A phenylalanine on the last helix of a DUF1367 family protein from Pseudomonadota stands out in this target's site, amid leucines, valines and acidic side chains. The binder is a 64-residue minibinder. All structures and binding effects here are computed, not measured, and may be mistaken.

Target sequence: MDIMLVKTPGGALAPVDAEAREMVDKLKLGQGIQASVRRARNVRFHRKGMALFRLAYDVWEPLTPLEYKGLPVAKDFERFRKDMTILAGFYKAVYNARGEVRLEAESLRFSSMSEERFEEVFNAVLNVVWSRVLKAAGYASVEDVEEVIEELLRFDQ

Starting binder: MDLRELARELLKAYRSGKSPSEIFKSYDVDTKTRYSIVAVFARSKSSSDEEIIEAIYEVLKAYE

Here is the predicted structure of the unmutated complex.
Amino acid sequence: MDIMLVKTPGGALAPVDAEAREMVDKLKLGQGIQASVRRARNVRFHRKGMALFRLAYDVWEPLTPLEYKGLPVAKDFERFRKDMTILAGFYKAVYNARGEVRLEAESLRFSSMSEERFEEVFNAVLNVVWSRVLKAAGYASVEDVEEVIEELLRFDQ
Amino acid sequence: MDLRELARELLKAYRSGKSPSEIFKSYDVDTKTRYSIVAVFARSKSSSDEEIIEAIYEVLKAYE
């Protein structure tokens, strides 16, 4: 599971956004962890891309059902993010165990993208989450969504 | 609780550059309402404080 960290003036690594803070908060005090660390070219791209997915997910209300074959059904952020990624056109085709073709979402590593690639990918995802979720939630345009994202990034400092 | 006073607290935090997250948590503001209030801030850059407070109040009242 990948989270984004930033080096603070004191030299410690700290979470950069709410997603990273939630993951860290699940750790017990004093719990050892093993991590693989890689430098990110652009932490802001990561924050912006994930804020878009989080906004859309948080206001998304699946219509039905609340149960499936006796199991309660809940929405899931990682599943939602992957589904929106597929709908935006970023996927590969794989076989499942039954030999059926299924689409698997590409891994969107926003922080590793060039500015040009980030703009392309971000706008594609933005159009999909707007049309599928945010328009019905009262966002009149993709520009309105982008303005809210910018305010959310300011708050998540 | 007084929804207008809550709206004033939210605007005060926004003006001071502070996150309204603690205020949202303290008053148990639901997630959809939080995003609606953020949208008020995003689109009200040229509005007076009174206009912003009234807009936040209407959002809070609609979800009461």

Swaps are always in the binder, and the residues they contact belong to the target.

## Round 1

The swaps are Y to F at position 14, A to S at 42 and K to N at 45. Y14 hydrogen-bonds to E151 and rests on F155, A42 meets E147, V148 and E151, and K45 salt-bridges E151. Is this variant predicted to bind more poorly than the start?

Result: Yes, more poorly. It has no reliable pose. Losing both polar links to E151 may be responsible.

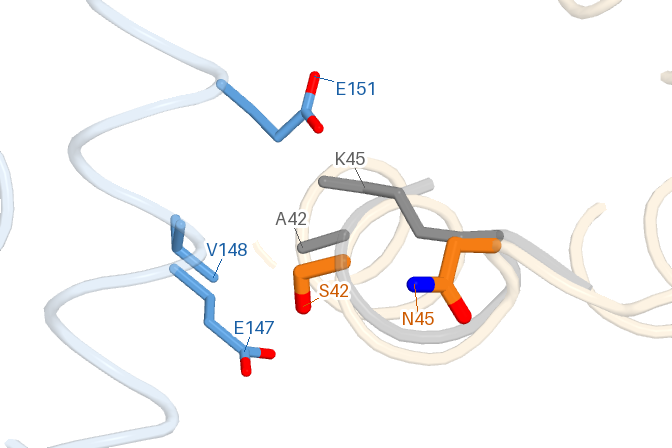
Binder swaps A42S and K45N overlaid on the earlier pose, with old side chains gray, new ones orange and target E147, V148 and E151 blue. Each close-up shows one of several predicted models, with close polar atoms joined by dashes; the description keeps to bonds found in a majority of the models.

## Round 2

Next come S to Y at position 19, Y to F at 35 and F to V at 41. S19 touches F155, and F41 grazes E151 and F155. Y35 lies against L55, D58, V59 and L152, hydrogen-bonding to D58. How would you characterise the predicted outcome?

Result: Impaired binding, with placement uncertain. One suspect is F35, which lacks the hydroxyl for D58.

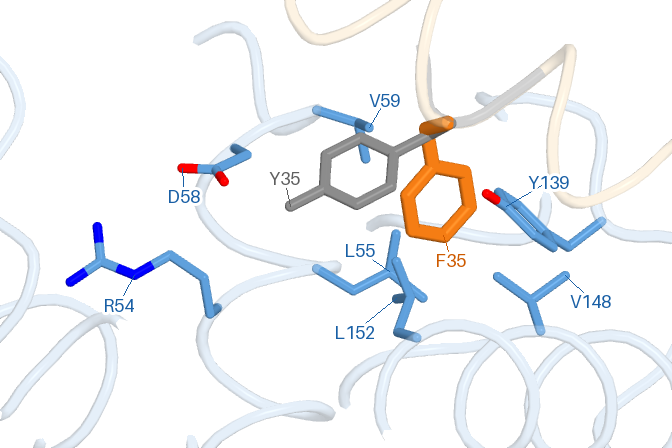
Y35F overlaid on the earlier pose, near target L55, D58, V59 and L152.

## Round 3

This round tries S to K at position 21, I to L at 23 and D to P at 30. None has a steady target contact. Does predicted affinity go up or down?

Result: Up, making this the running best. The new residues have no steady contacts either, so contacts do not explain the gain.

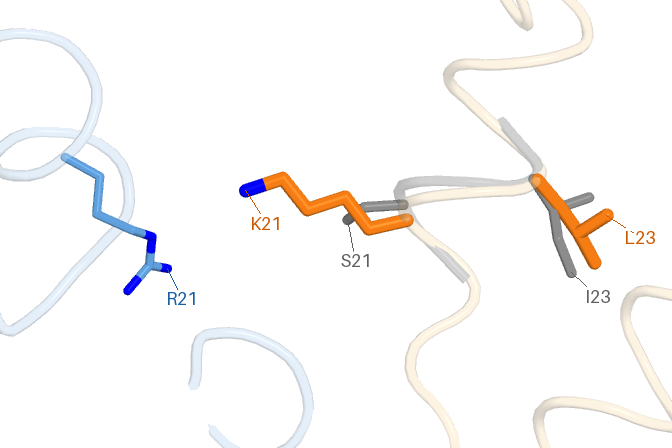
S21K and I23L with target R21.

## Round 4

The swaps are S to N at position 19, K to E at 32 and Y to H at 35. S19 touches F155, K32 meets V59 and salt-bridges E61, and Y35 contacts L55, D58 and L152. Which way does modelled affinity move?

Result: Sharply downward, with no dependable pose. E32 may repel E61, and the shorter histidine may miss D58.

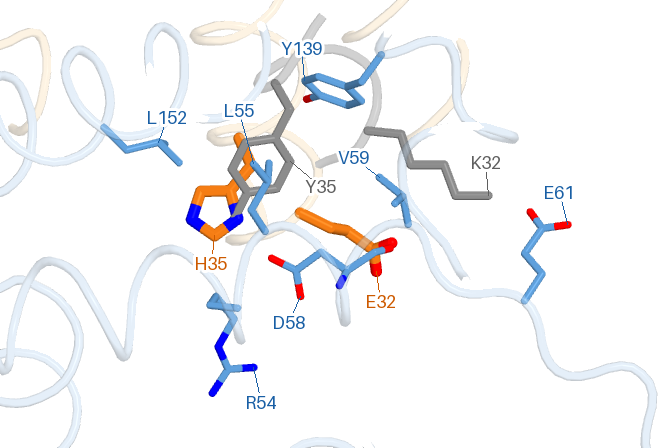
Y35H and K32E near target L55, D58, E61 and L152.

## Round 5

Take P to A at position 20, K to Q at 21 and R to Q at 43. Only P20 has a steady contact, with F155. How would you summarise the expected effect?

Result: Greatly reduced binding, and no clear placement. Lost proline packing or lost positive charge near an acidic site could contribute.

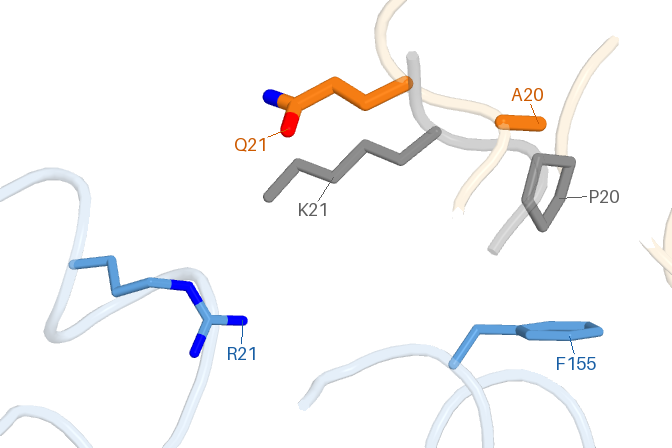
K21Q and P20A overlaid on the earlier pose, near target R21 and F155.

## Round 6

Here we try Y to R at position 14, P to S at 20 and K to L at 32. Y14 and P20 rest on F155, while K32 contacts V59 and E61. Is this a poorer predicted binder than the running best?

Result: Yes, a poorer one, with an unsettled pose. Leucine cannot salt-bridge E61, though any of the swaps could matter.

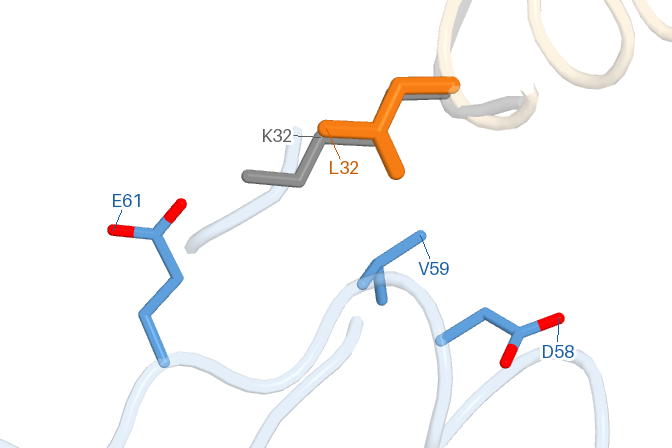
K32L near target D58, V59 and E61.

## Round 7

The swaps are T to Y at position 31, Y to N at 35 and K to R at 45. T31 touches D58, Y35 contacts L55, D58 and L152, and K45 pairs with E151. What best describes the computed outcome?

Result: Impaired binding, without a trustworthy pose. Asparagine probably cannot cover the two leucines as tyrosine does.

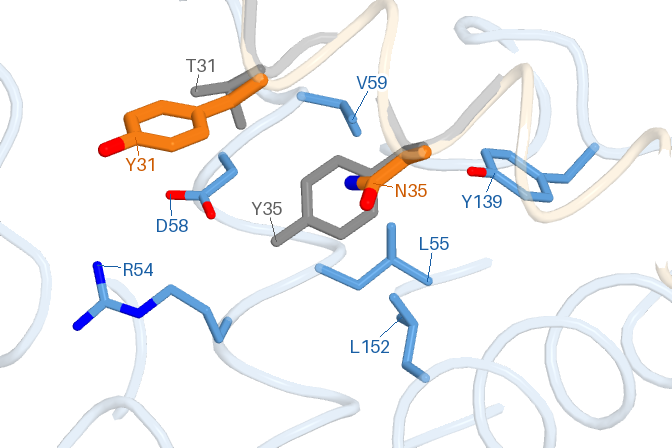
Y35N and T31Y overlaid on the earlier pose, near target L55, D58 and L152.

## Round 8

The swap is V to A at position 38, where the third helix presses on E151 and L152. In your opinion, does it push predicted affinity up or down?

Result: Up by a large margin, giving a new running best. A38 meets L152 and F155. Binder F24 gains contact with F155, F41 with E151 and A42 with V148, while Y14 leaves F155 and K32 keeps only its salt bridge. The smaller side chain probably lets the helices sit closer.

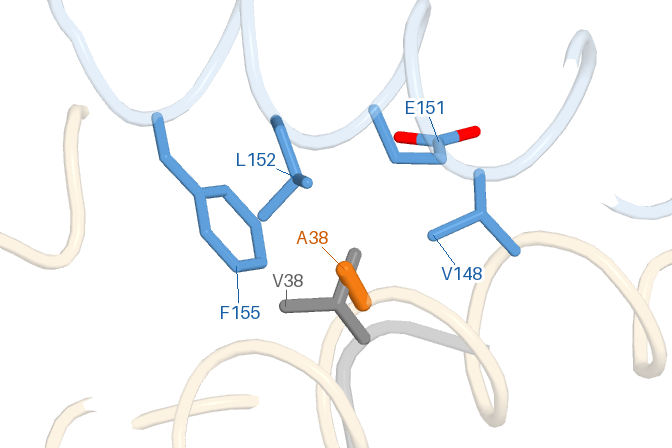
V38A among target V148, E151, L152 and F155.

## Round 9

Next are F to I at position 24, T to H at 31 and Y to H at 35. F24 rests on F155, T31 grazes D58, and Y35 contacts L55, D58 and L152. Where does expected affinity go?

Result: Far downward, with no convincing pose. Losing two large aromatic contacts is a plausible cause.

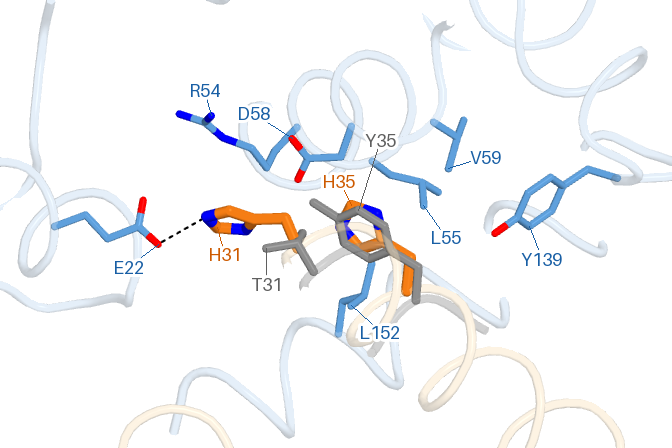
Y35H and T31H near target L55, D58 and L152.

## Round 10

This variant has K to D at position 32, Y to F at 35 and K to Q at 45. The lysines pair with E61 and E151 respectively, and Y35 hydrogen-bonds to D58. What is the predicted consequence?

Result: Greatly reduced binding, with placement unresolved. All three swaps remove a partner for a target acid, which may explain it.

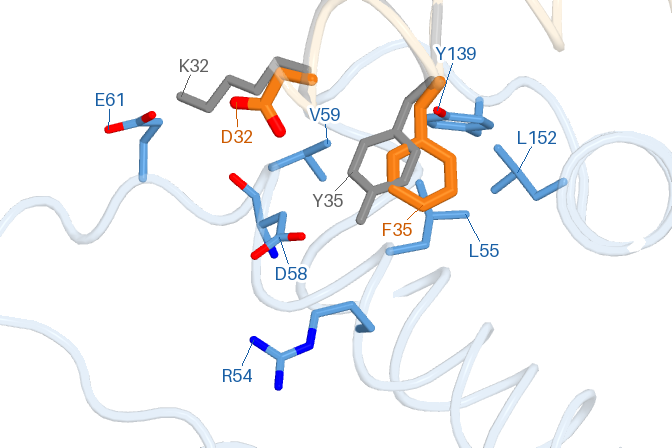
Y35F and K32D overlaid on the earlier pose, near target D58, E61 and L152.

## Round 11

The swap is P to S at position 20, whose ring lies on F155. Is the variant expected to bind more poorly than the running best?

Result: Yes, far more poorly, and no firm pose emerges. In this background, proline's packing or its rigidity at the start of the second helix seems to matter.

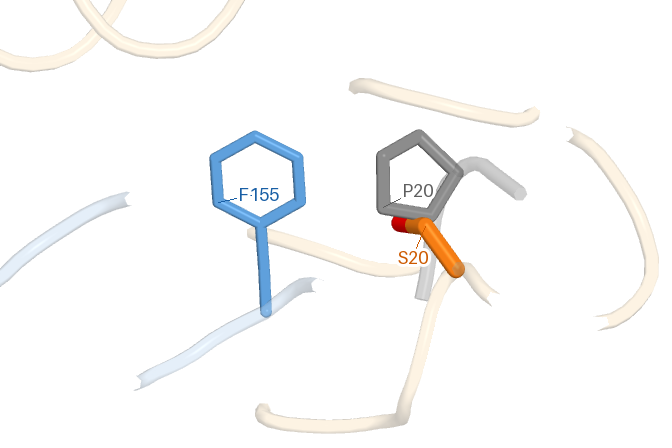
P20S beside target F155.

## Round 12

Consider K to L at position 21, Y to F at 27 and K to R at 32. K21 brushes F155, D156 and Q157, Y27 has no steady contact, and K32 pairs with E61. How would you characterise the modelled outcome?

Result: Severely impaired binding, with a doubtful pose. Arginine keeps the charge for E61, and contacts offer no clear explanation.

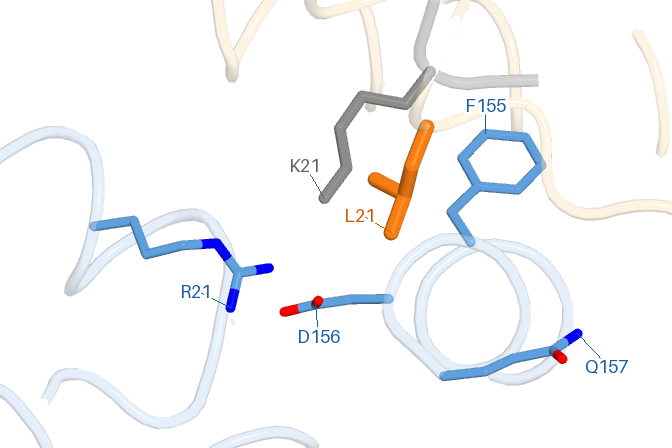
K21L near target R21, F155, D156 and Q157.

## Round 13

The swaps are F to L at position 24, Y to F at 35 and I to N at 37. F24 rests on F155, I37 grazes it, and Y35 hydrogen-bonds to D58. Does computed affinity rise or fall?

Result: It falls steeply, with no reliable placement. Less hydrophobic cover for F155 and the missing hydroxyl may both contribute.

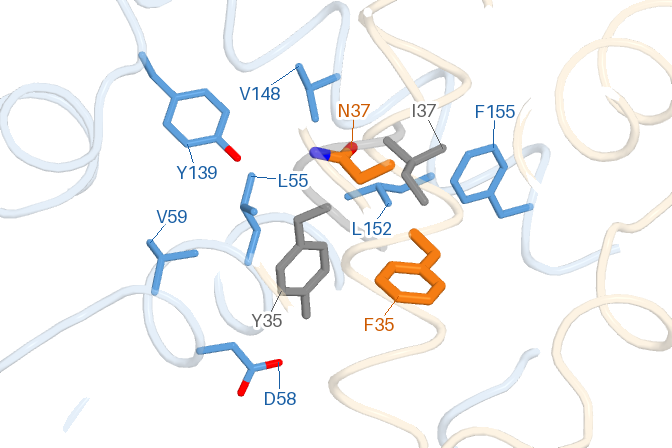
Y35F and I37N overlaid on the earlier pose, near target D58, L152 and F155.

## Round 14

The swap is T to D at position 31, which only brushes D58. In which direction does predicted affinity move?

Result: Far downward. D31 still brushes D58 and binder Y35 gains contact with R54, but binder R43 loses a salt bridge to D144. Repulsion between the neighbouring aspartates is a likely cause.

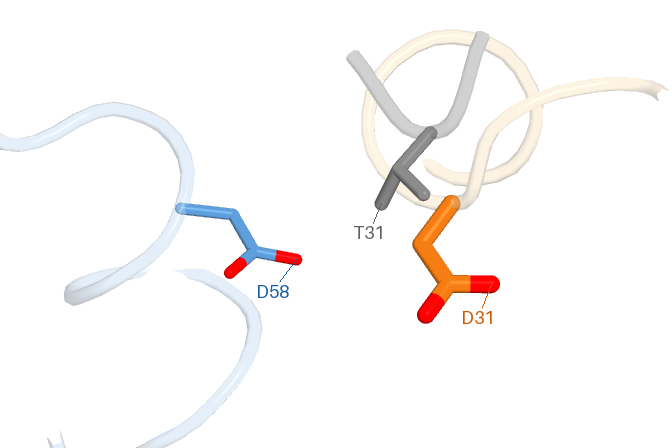
T31D beside target D58.

## Round 15

Now take F to W at position 24, R to F at 34 and K to D at 45. F24 rests on F155, R34 grazes L152 and F155, and K45 pairs with E151. How would you sum up the expected effect?

Result: Much reduced binding, with the pose in doubt. D45 may repel E151, and the new rings may crowd F155.

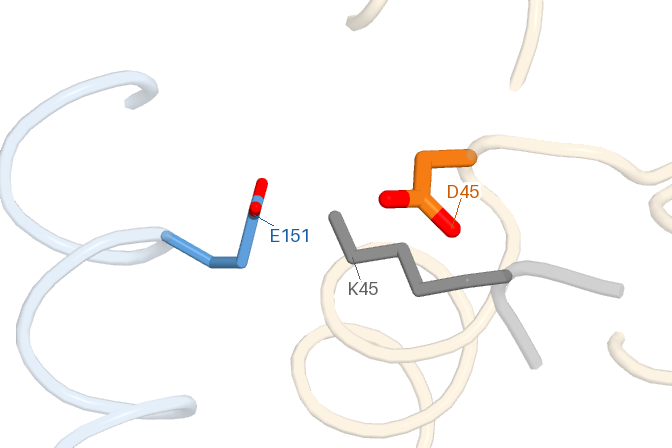
K45D near target E151.

## Round 16

The swap is Y to R at position 14, which touches and hydrogen-bonds to E151. Is this a poorer predicted binder than the running best?

Result: No, a better one, and it becomes the running best. R14 salt-bridges E151, while binder K45 loses that link and S19 gains contact with Q157. The new charge pair apparently outweighs sitting near target R154. In round 6, companion swaps or the different background may have masked this benefit.

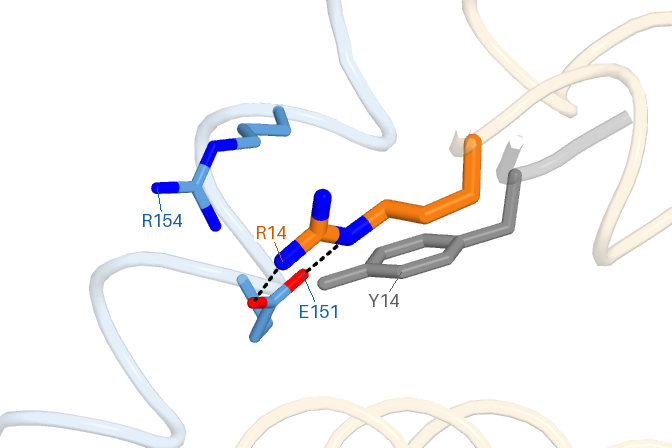
Y14R near target E151 and R154.

## Round 17

The swaps are R to K at position 14, L to I at 23 and R to Y at 34. R14 pairs with E151, L23 has no steady contact, and R34 grazes L152 and F155. What best describes the predicted outcome?

Result: Severely impaired binding. K14 keeps the salt bridge, and Y34 rests on F155. Binder S19 and Y35 gain contacts with R154, and R54, respectively, but polar links to target E61, D58 and D144 vanish, suggesting a costly shift in pose.

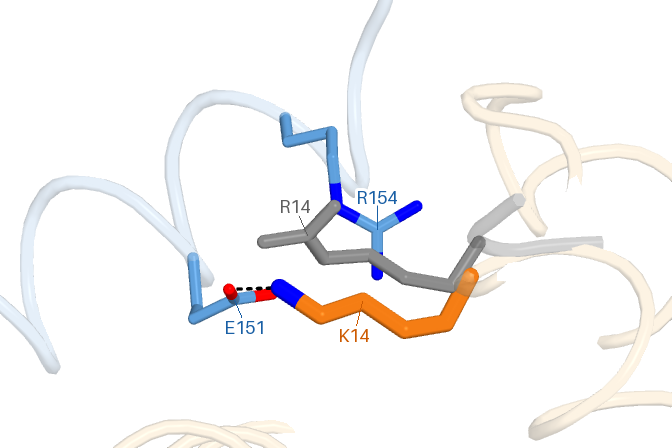
R14K near target E151 and R154.

## Round 18

This round tries P to S at position 20, S to E at 36 and S to N at 46. Only P20 has a steady contact, with F155. Would you say modelled affinity goes up or down?

Result: Up, and all three swaps join the running best. S20 still touches F155 and adds a backbone-to-backbone hydrogen bond, using an amide hydrogen that proline lacks. Binder I37 gains contact with F155 and A38 with E151, while S19 leaves Q157. Since serine alone fares badly in round 11, the gain presumably depends on R14 or the companion swaps.

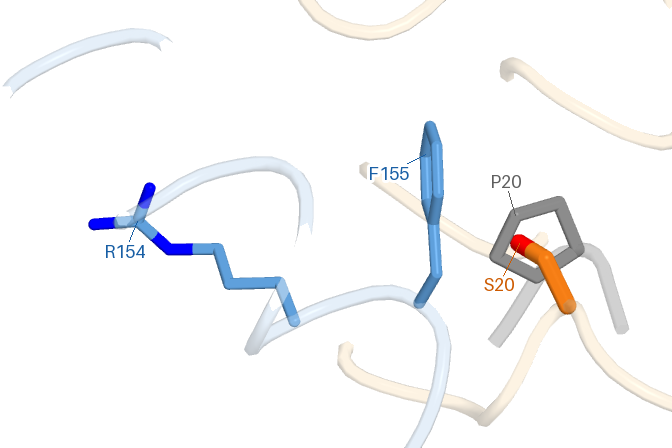
P20S near target R154 and F155.

## Round 19

The swaps are R to H at position 34, F to Q at 41 and K to Q at 45. R34 grazes L152 and F155, F41 lies on E151 and F155, and K45 brushes E147. Which way does expected affinity move?

Result: Far downward, without a credible pose. Losing the F41 ring beside F155 is a plausible cause.

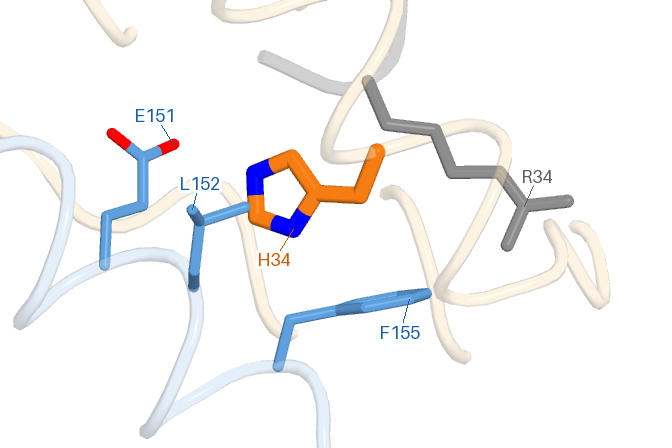
R34H near target E151, L152 and F155.

## What the predictions favor

The best design overall comes from round 18. It carries the swaps from rounds 3, 8, 16 and 18, has a confidently modelled interface, and is predicted to bind far better than the start.

Final binder: MDLRELARELLKARRSGKSSKELFKSYDVPTKTRYEIAAVFARSKNSSDEEIIEAIYEVLKAYE

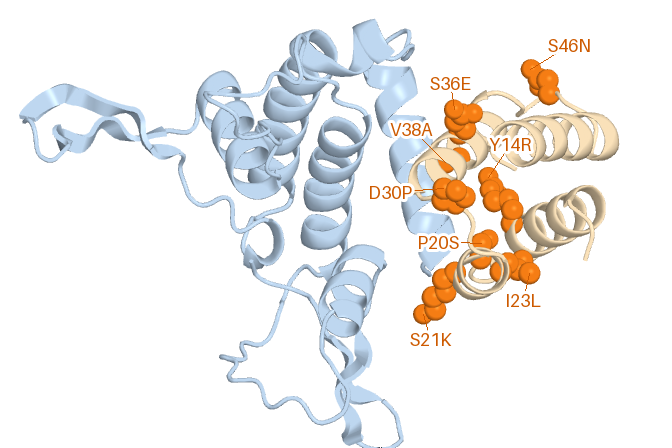
The final complex, with the target pale blue, the binder pale orange and side chains changed from the start as orange spheres.

The predictions favor enclosing target F155 with hydrophobic binder residues F24, I37, A38 and F41, while positions 19 to 21 hydrogen-bond to its backbone. Position 38 does better with alanine than valine, and the equally small A42 sits against target E147 and V148. Binder Y35 covers target L55 and L152 and hydrogen-bonds to D58. Every variant replacing it fares worse, though always with other swaps present.

Around this core, the predictions favor positive partners for the target's acids: binder R14 for E151, K32 for E61 and R43 for D144. They argue against acid at position 31, and less directly at 32 and 45, against stripping the rings around F155, and against assuming that serine at 20 helps in every background.